Engineer: What surface does this nanobody cover on the antirestriction protein ArdA from Bacillales?

The target, possibly one domain of the protein: MEVRIYVANLAKYNEGKLVGKWLTLPLRSEELEERLKQILGEDEEYAIHDYEAPFSINEYDDVFAINEAAAVLARYDSRVVIALCECVDNVEEVVRLLESGDYSVYFDVDNLCDVAAEMIDEGCFGSVPSSLVYYIDYESIARDLKMDGWHMNYELRVAVRRHS

The starting nanobody: QLQLVESGGGLVQAGGSLRLSCTASGRTFAMGWFRQGPGKEREFVARIGWRFDSTYYADSVKGRFTISRDNAKNTLYLQMNSLKSEDTAVYYCAAIREPRDGDNNDYDSWGKGTRVTVSS

Folding the sequences together gives this model.
Amino acid sequence: MEVRIYVANLAKYNEGKLVGKWLTLPLRSEELEERLKQILGEDEEYAIHDYEAPFSINEYDDVFAINEAAAVLARYDSRVVIALCECVDNVEEVVRLLESGDYSVYFDVDNLCDVAAEMIDEGCFGSVPSSLVYYIDYESIARDLKMDGWHMNYELRVAVRRHS
Amino acid sequence: QLQLVESGGGLVQAGGSLRLSCTASGRTFAMGWFRQGPGKEREFVARIGWRFDSTYYADSVKGRFTISRDNAKNTLYLQMNSLKSEDTAVYYCAAIREPRDGDNNDYDSWGKGTRVTVSS
Repeated sequence: MEVRIYVANLAKYNEGKLVGKWLTLPLRSEELEERLKQILGEDEEYAIHDYEAPFSINEYDDVFAINEAAAVLARYDSRVVIALCECVDNVEEVVRLLESGDYSVYFDVDNLCDVAAEMIDEGCFGSVPSSLVYYIDYESIARDLKMDGWHMNYELRVAVRRHS
Repeated sequence: QLQLVESGGGLVQAGGSLRLSCTASGRTFAMGWFRQGPGKEREFVARIGWRFDSTYYADSVKGRFTISRDNAKNTLYLQMNSLKSEDTAVYYCAAIREPRDGDNNDYDSWGKGTRVTVSS
């Protein structure tokens, strides 16, 4: 999972010059400071003019705050991180969910019907006699799971649900 | 290559308004307006980014000029209000297609310009 930001020197931008660099995060704080110094020279203001990340980044965000979030996210399974970022539009909340474990996940599923089948096999709905398995309405369960907050990432084959 | 075509220049009395347009033939990272007055070097007027619609203006035009764009039409605009004789110049549209990793990026595409004349 990659977090890249294009950091621009605003003083140079206002002079008709485009001075900036792509940074791949996370970096150690000392290295980030040095990279910003190289971009800014004697100038003081920067902005983020482009990015590639699983979460939303704003033009005037603090790059040190983004770097700190990226460092936390790098410690978790990228499939979980990406899926949570898709359903939680606040990276600080995603970090909190990951660190507290306040989420549920199913790996290697193609849709919420697969999640429903996994939940049935695990006994989440109690015992289901084998003679009744053919009557289970998986699509109705999947619809309820979606309303209950389950989110599916089809490319990564993962489903997540935040608890709060 | 990226082509930039300006329009909307003309003669206007001081205090008047004009709107310049620039149509790009493809996607850009950033677009801007520059101008060159008689006997002067080309100077920056305004810039807008693609991702964030972030705008930046030269001090001499702040509050009077507004840069905007229409991504569906690949078109950049410059609304010029409260025009002064000092605004007389050839106005150029410029673009950066993609920012490079490095210390400097220059505008890599330029239009032919459109003349604005502000009479007293």

Analyst: It covers target strand residues Y6, G20 to W22 and I48 to Y51, helical Y13 to E15, and loops around L18 and E59. Aromatic rings lie alongside the acids D50 and E59. All structures and outcomes here are computed, with no measurements behind them. Numbering is sequential along each chain, without an antibody scheme.

Engineer: What does R100L do in the binder's third binding loop, CDR3, where the arginine grazes target Y6 and G20?

Analyst: It scores level with the start, which remains the working design. Leucine finds no lasting contact, suggesting that neither side chain contributes much.

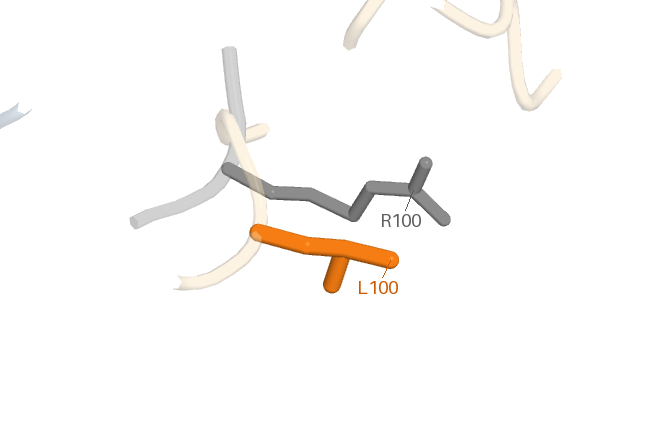
R100L, with the old side chain gray and the new one orange; target residues, blue in close-ups, are too distant to appear. Here and below, any dashes link polar atoms that lie close in one sampled model; the description keeps to bonds found in a majority of the models.

Engineer: And F29K with R51E? In CDR1, F29 lies against target Y6, L18, H49 and D50. In CDR2, R51 forms a salt bridge with target D50 and hydrogen-bonds to the Y51 backbone.

Analyst: The pair is expected to hurt. The mutant cannot be placed reliably on the target. Charging a hydrophobic contact and facing target D50 with an acid could both be responsible.

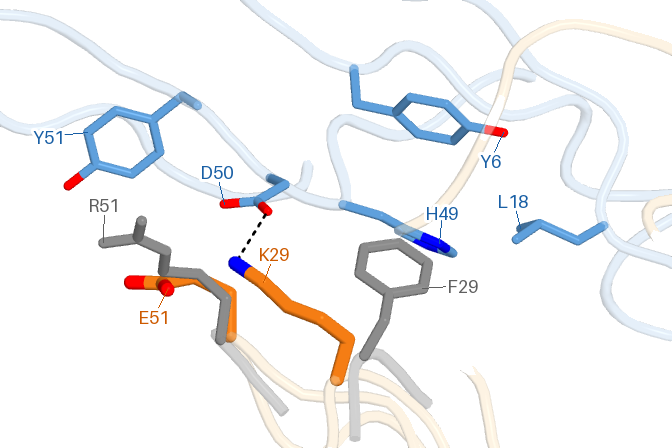
F29K and R51E with target Y6, L18, H49, D50 and Y51.

Engineer: What about P99A in CDR3? The proline rests on target Y6.

Analyst: It is predicted to improve binding and enters the working design. Alanine keeps that contact and adds a backbone hydrogen bond to target W22, plausibly because removing the proline ring frees the backbone.

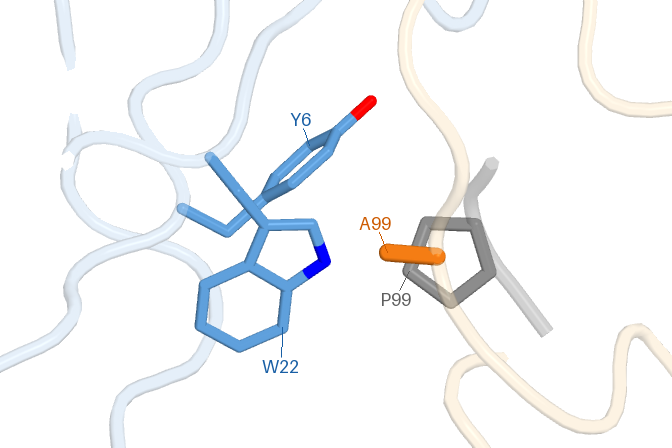
P99A with target Y6 and W22.

Engineer: How do T55A and N104D fare? T55 brushes target Y13, and N104 pairs its backbone with that of target L18.

Analyst: They score below the working design. Neither new residue holds a contact, although binder N105 gains a hydrogen bond to target Y6. The lost backbone pairing may be the cost.

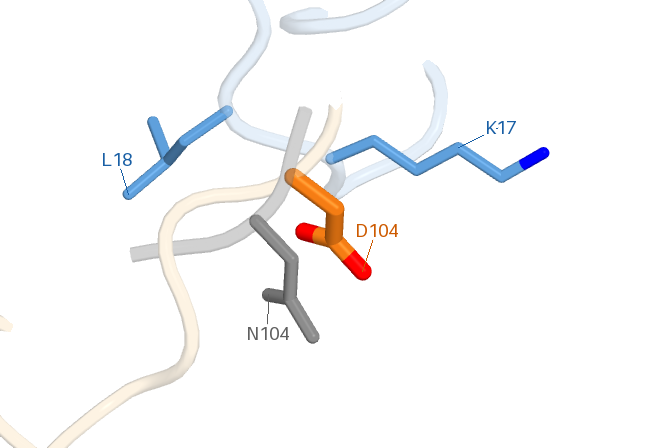
N104D with target K17 and L18.

Engineer: Consider G49S, D103R and N105G. G49 lightly contacts target Y13, and the other two skim target L18.

Analyst: Together they are predicted to impair binding. S49 grazes target E59, R103 stays marginal and G105 loses touch. Binder R47 also loses a hydrogen bond to the target G16 backbone, which may contribute, but no single mutation can be blamed.

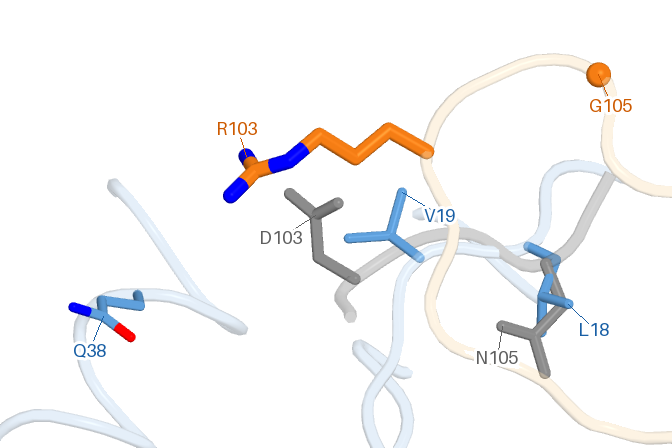
N105G and D103R with target L18, V19 and Q38, the old binder laid onto the new pose.

Engineer: What of F52A with T55A, both in CDR2? F52 spans target I48, H49, Y51, N58 and E59, while T55 just reaches target Y13.

Analyst: This mutant scores far above the working design and replaces it. A52 sits against target Y13 and H49, and A55 remains peripheral. The hydrogen bond to target E59 passes from binder S54 to the D53 backbone, despite bringing two acids close, and R51 loses its bond to target Y51. Smaller side chains may let the loop settle differently, though the contacts hardly explain so large a gain.

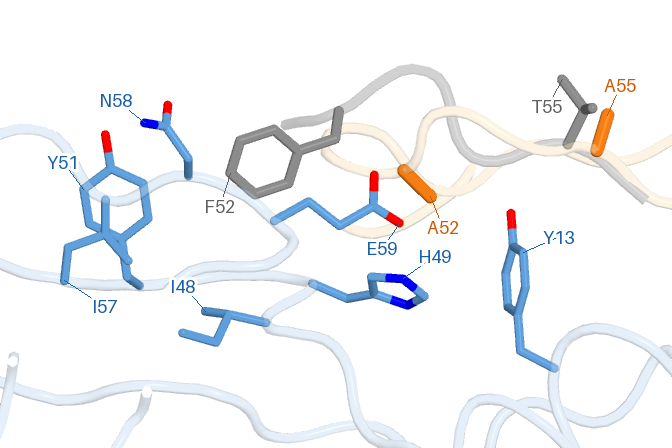
F52A and T55A with target Y13, I48, H49, Y51 and I57 to E59.

Engineer: Take F29S, I48V and I96R. F29 leans on target Y6, H49 and D50; binder I48 and I96 brush target Y13 and L18, respectively.

Analyst: They are predicted to destabilize the complex severely, and no dependable binding arrangement emerges. Losing the aromatic ring is one plausible cause, and putting a charge near target L18 is another.

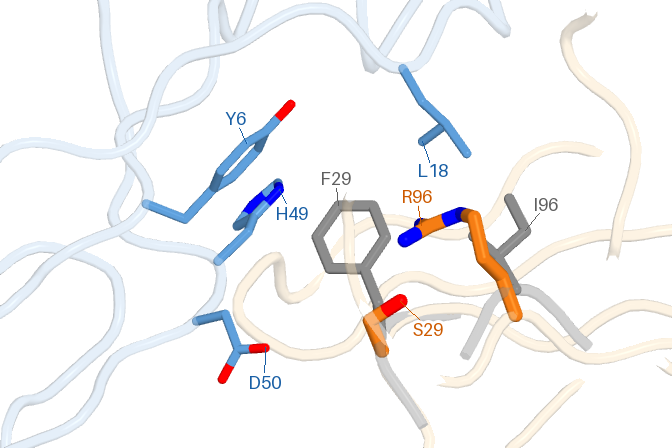
F29S and I96R laid onto the earlier pose, with target Y6, L18, H49 and D50.

Engineer: And A52F alone? The alanine contacts target Y13 and H49.

Analyst: That reversal is expected to hurt badly. Phenylalanine regains its broad contacts, and the hydrogen bonds from binder R51 and S54 return, while D53 loses its bond to target E59. Alanine therefore suits this version of the loop, perhaps through the backbone shape it allows. More contact need not mean a better fit.

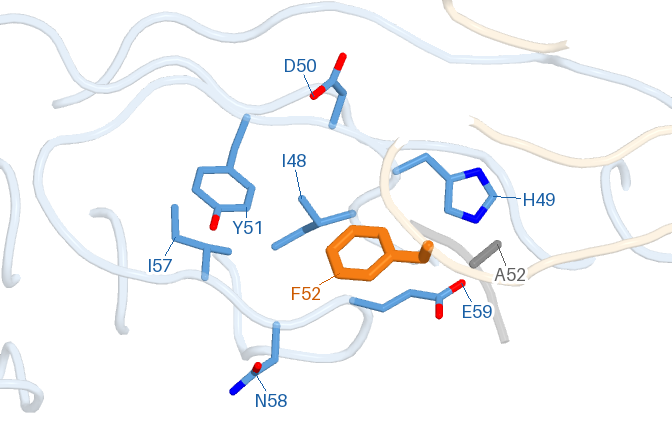
A52F with target I48 to Y51 and I57 to E59.

Engineer: How about R27L with A52L? R27, in CDR1, forms a salt bridge with target D50, and A52 meets target Y13 and H49.

Analyst: The mutant scores far below the working design. L27 makes no lasting contact, L52 lies against target H49 and E59, and the D53 bond again disappears. Either the lost salt bridge or the added bulk could account for it.

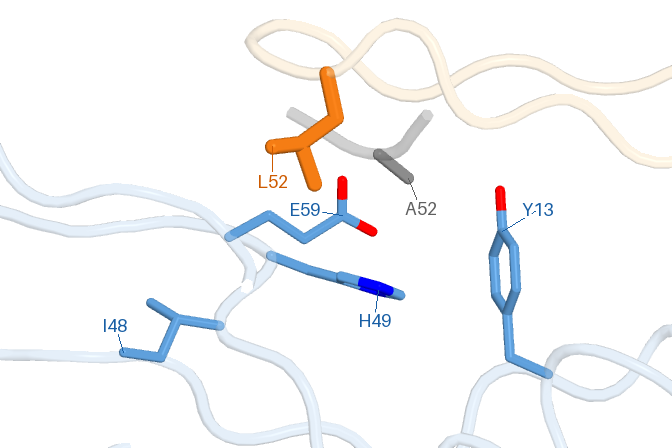
A52L with target Y13, I48, H49 and E59.

Engineer: What happens with R51Y, A99I and R100Y? R51 pairs with target D50, A99 nestles against target Y6 and W22, and the R100 backbone bonds to that Y6.

Analyst: Predicted binding is greatly impaired. The new tyrosine at 51 keeps the packing but cannot form the salt bridge, I99 additionally reaches target L18, and Y100 loses the backbone bond. Binder N105 also loses its bonds to target Y6 and L18. The added bulk apparently cannot replace these polar links.

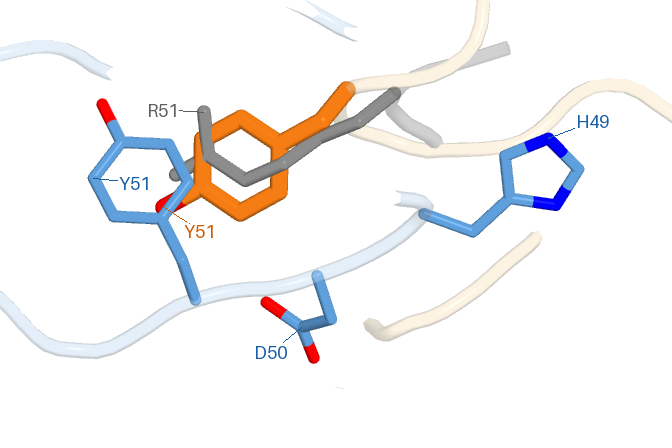
R51Y with target H49, D50 and Y51.

Engineer: And A52Y with A99P? A52 touches target Y13 and H49; A99 touches target Y6 and bonds to W22.

Analyst: A large destabilization is predicted. Y52 spreads over target I48, H49, N58 and E59 and bonds to the I57 backbone, but binder positions 53, 99 and 100 lose their backbone hydrogen bonds. Both mutations may contribute, given the earlier single changes at these positions.

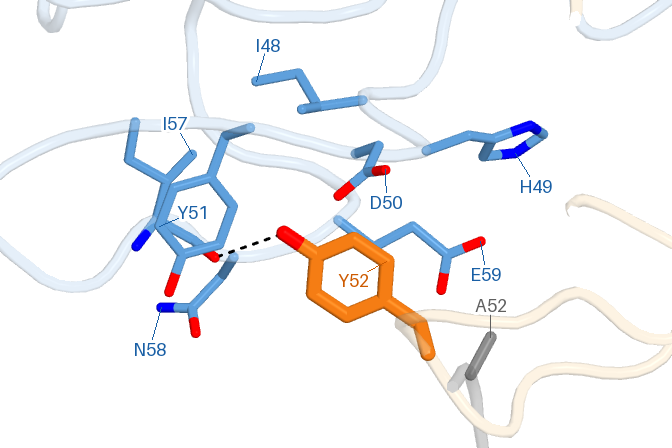
A52Y with target I48 to Y51 and I57 to E59, the old binder laid onto the new pose.

Engineer: What about G49I, A52F and D103S? The G49 backbone bonds to target Y13, A52 meets target Y13 and H49, and D103 rests on target V19.

Analyst: The combination is predicted to stabilize the complex and becomes the working design. I49 now covers target Y13 and H49, F52 fills the patch from I48 to E59, and S103 makes only glancing contact. Binder R51 and S54 regain their hydrogen bonds and the A55 backbone bonds to target Y13, while the R27 salt bridge and D53 bond go. Isoleucine may make phenylalanine acceptable by taking over the contacts of A52, though no mutant isolates that effect.

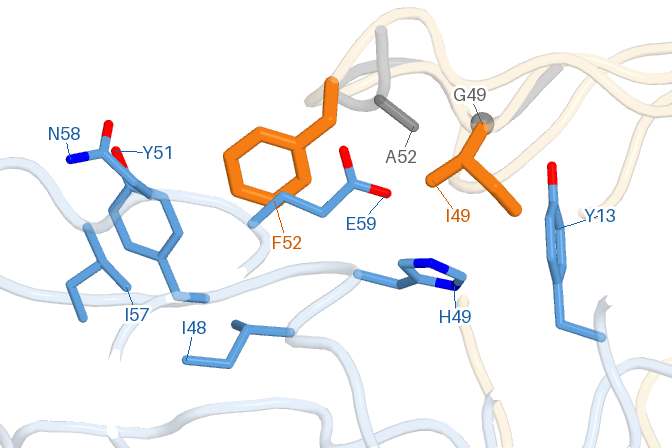
A52F and G49I with target Y13, I48, H49, Y51 and I57 to E59, the old binder laid onto the new pose.

Engineer: How do Y56E and D101Y compare? Y56 lies over target E15 and G16; D101 contacts target K21 and bonds to the W22 backbone.

Analyst: They are expected to hurt considerably. E56 only skims target Y13 and N14, while Y101 stays against K21 but loses the hydrogen bond. That loss, or an acid near target E15, could be to blame.

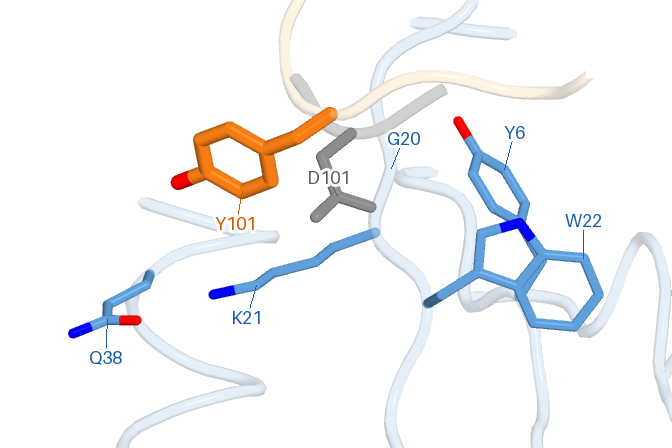
D101Y with target Y6, G20, K21, W22 and Q38.

Engineer: And A99D, at the alanine that sits against target Y6 and W22 and bonds to the latter?

Analyst: It scores far below the working design. Aspartate scarcely reaches W22, binder R100 loses its bond to Y6, and binder E98 comes near the like-charged target D50. This aromatic patch probably accommodates a charge poorly.

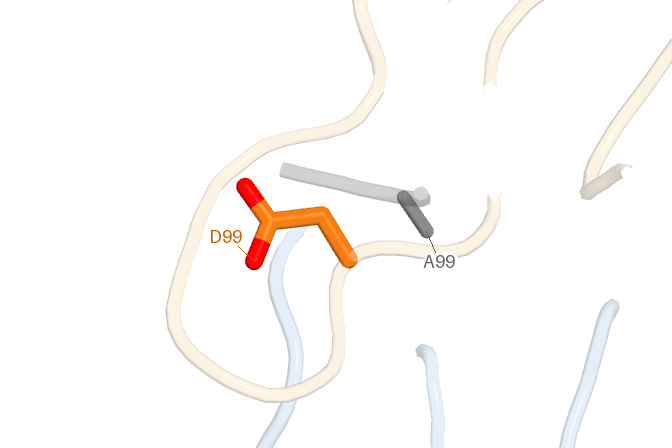
A99D, the old binder laid onto the new pose, with no target residue close enough to draw.

Engineer: What does A99G do to those same contacts?

Analyst: Glycine is predicted to impair binding. Only a faint touch on target W22 remains, without the hydrogen bond. The alanine methyl likely provides packing and steadies the backbone.

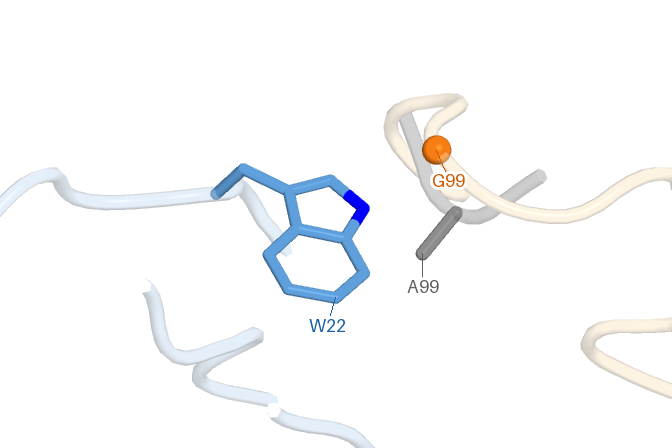
A99G with target W22, the old binder laid onto the new pose.

Engineer: Consider F29I with S54T. F29 contacts target Y6, H49 and D50, and S54 hydrogen-bonds to target Y13 and E59.

Analyst: The pair is predicted to destabilize the complex strongly. The binder shifts, with I29 trading target H49 for W22, and T54 keeping the E59 bond but losing Y13. Either branched side chain might disturb the fit.

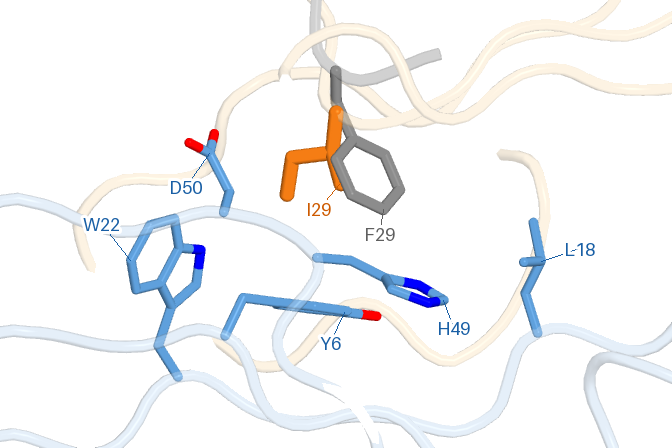
F29I with target Y6, L18, W22, H49 and D50.

Engineer: What about A55I? The alanine backbone bonds to target Y13.

Analyst: Predicted binding is essentially unchanged, so alanine stays. Isoleucine makes the same bond, which presumably depends little on the side chain.

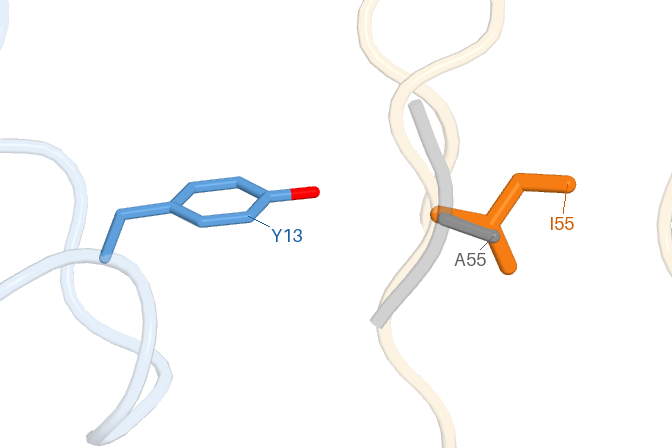
A55I with target Y13.

Engineer: And D101T, where aspartate touches target K21 and bonds to the W22 backbone?

Analyst: It scores about even with the working design and is not carried forward. Threonine preserves both interactions, while nearby binder contacts with target L18 rearrange. Hydrogen bonding seems to matter more here than charge.

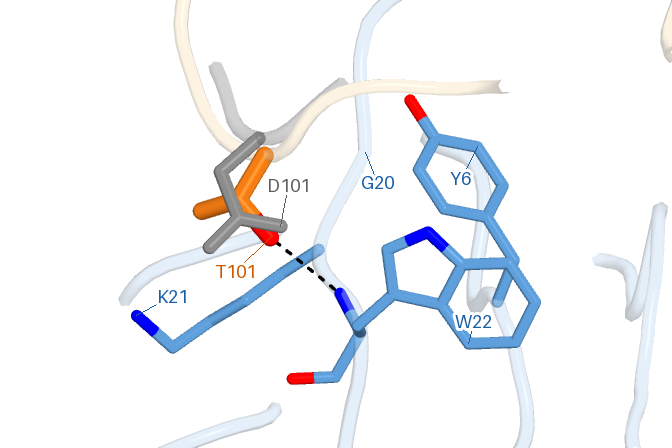
D101T with target Y6, G20, K21 and W22.

Engineer: Which design ranks highest overall?

Analyst: The one carrying G49I, T55A, P99A and D103S, with F52 as at the start. It scores far above the starting nanobody, and its interface is predicted with confidence.

Its sequence: QLQLVESGGGLVQAGGSLRLSCTASGRTFAMGWFRQGPGKEREFVARIIWRFDSAYYADSVKGRFTISRDNAKNTLYLQMNSLKSEDTAVYYCAAIREARDGSNNDYDSWGKGTRVTVSS

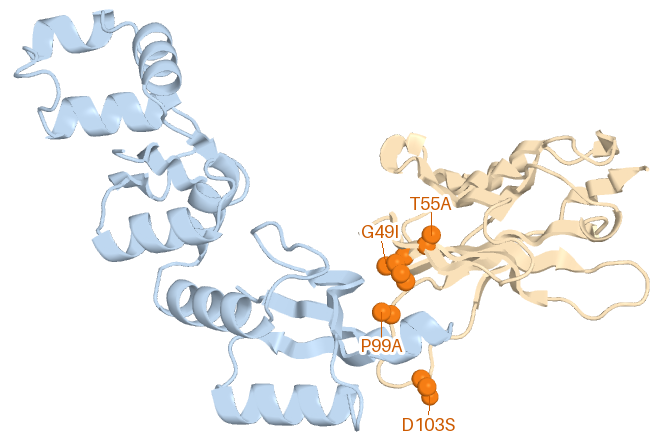
The final complex, target pale blue and binder pale orange, with side chains that differ from the start as orange spheres.

Engineer: So what does this target want from a binder?

Analyst: The predictions favor an aromatic F29 against target Y6, H49 and D50, and a positive R51 beside D50, although both were only changed in combination. Binder positions 49 and 52 are best considered together: alanine at 52 is preferred alongside G49, while the top design pairs I49 with F52 to cover target Y13, H49 and the patch reaching E59. Binder S54 adds hydrogen bonds, and Y56 covers target E15 and G16.

In CDR3, they favor a small, nonpolar A99 against target Y6 and W22, a hydrogen-bonding side chain at 101, and N105 beside target Y6 and L18, supported by backbone bonds from 99, 100 and 102. Positions 55 and 100 appear more tolerant. They disfavor proline, glycine or aspartate at 99 and, less certainly, acids at 51 or 56 and loss of the ring at 29.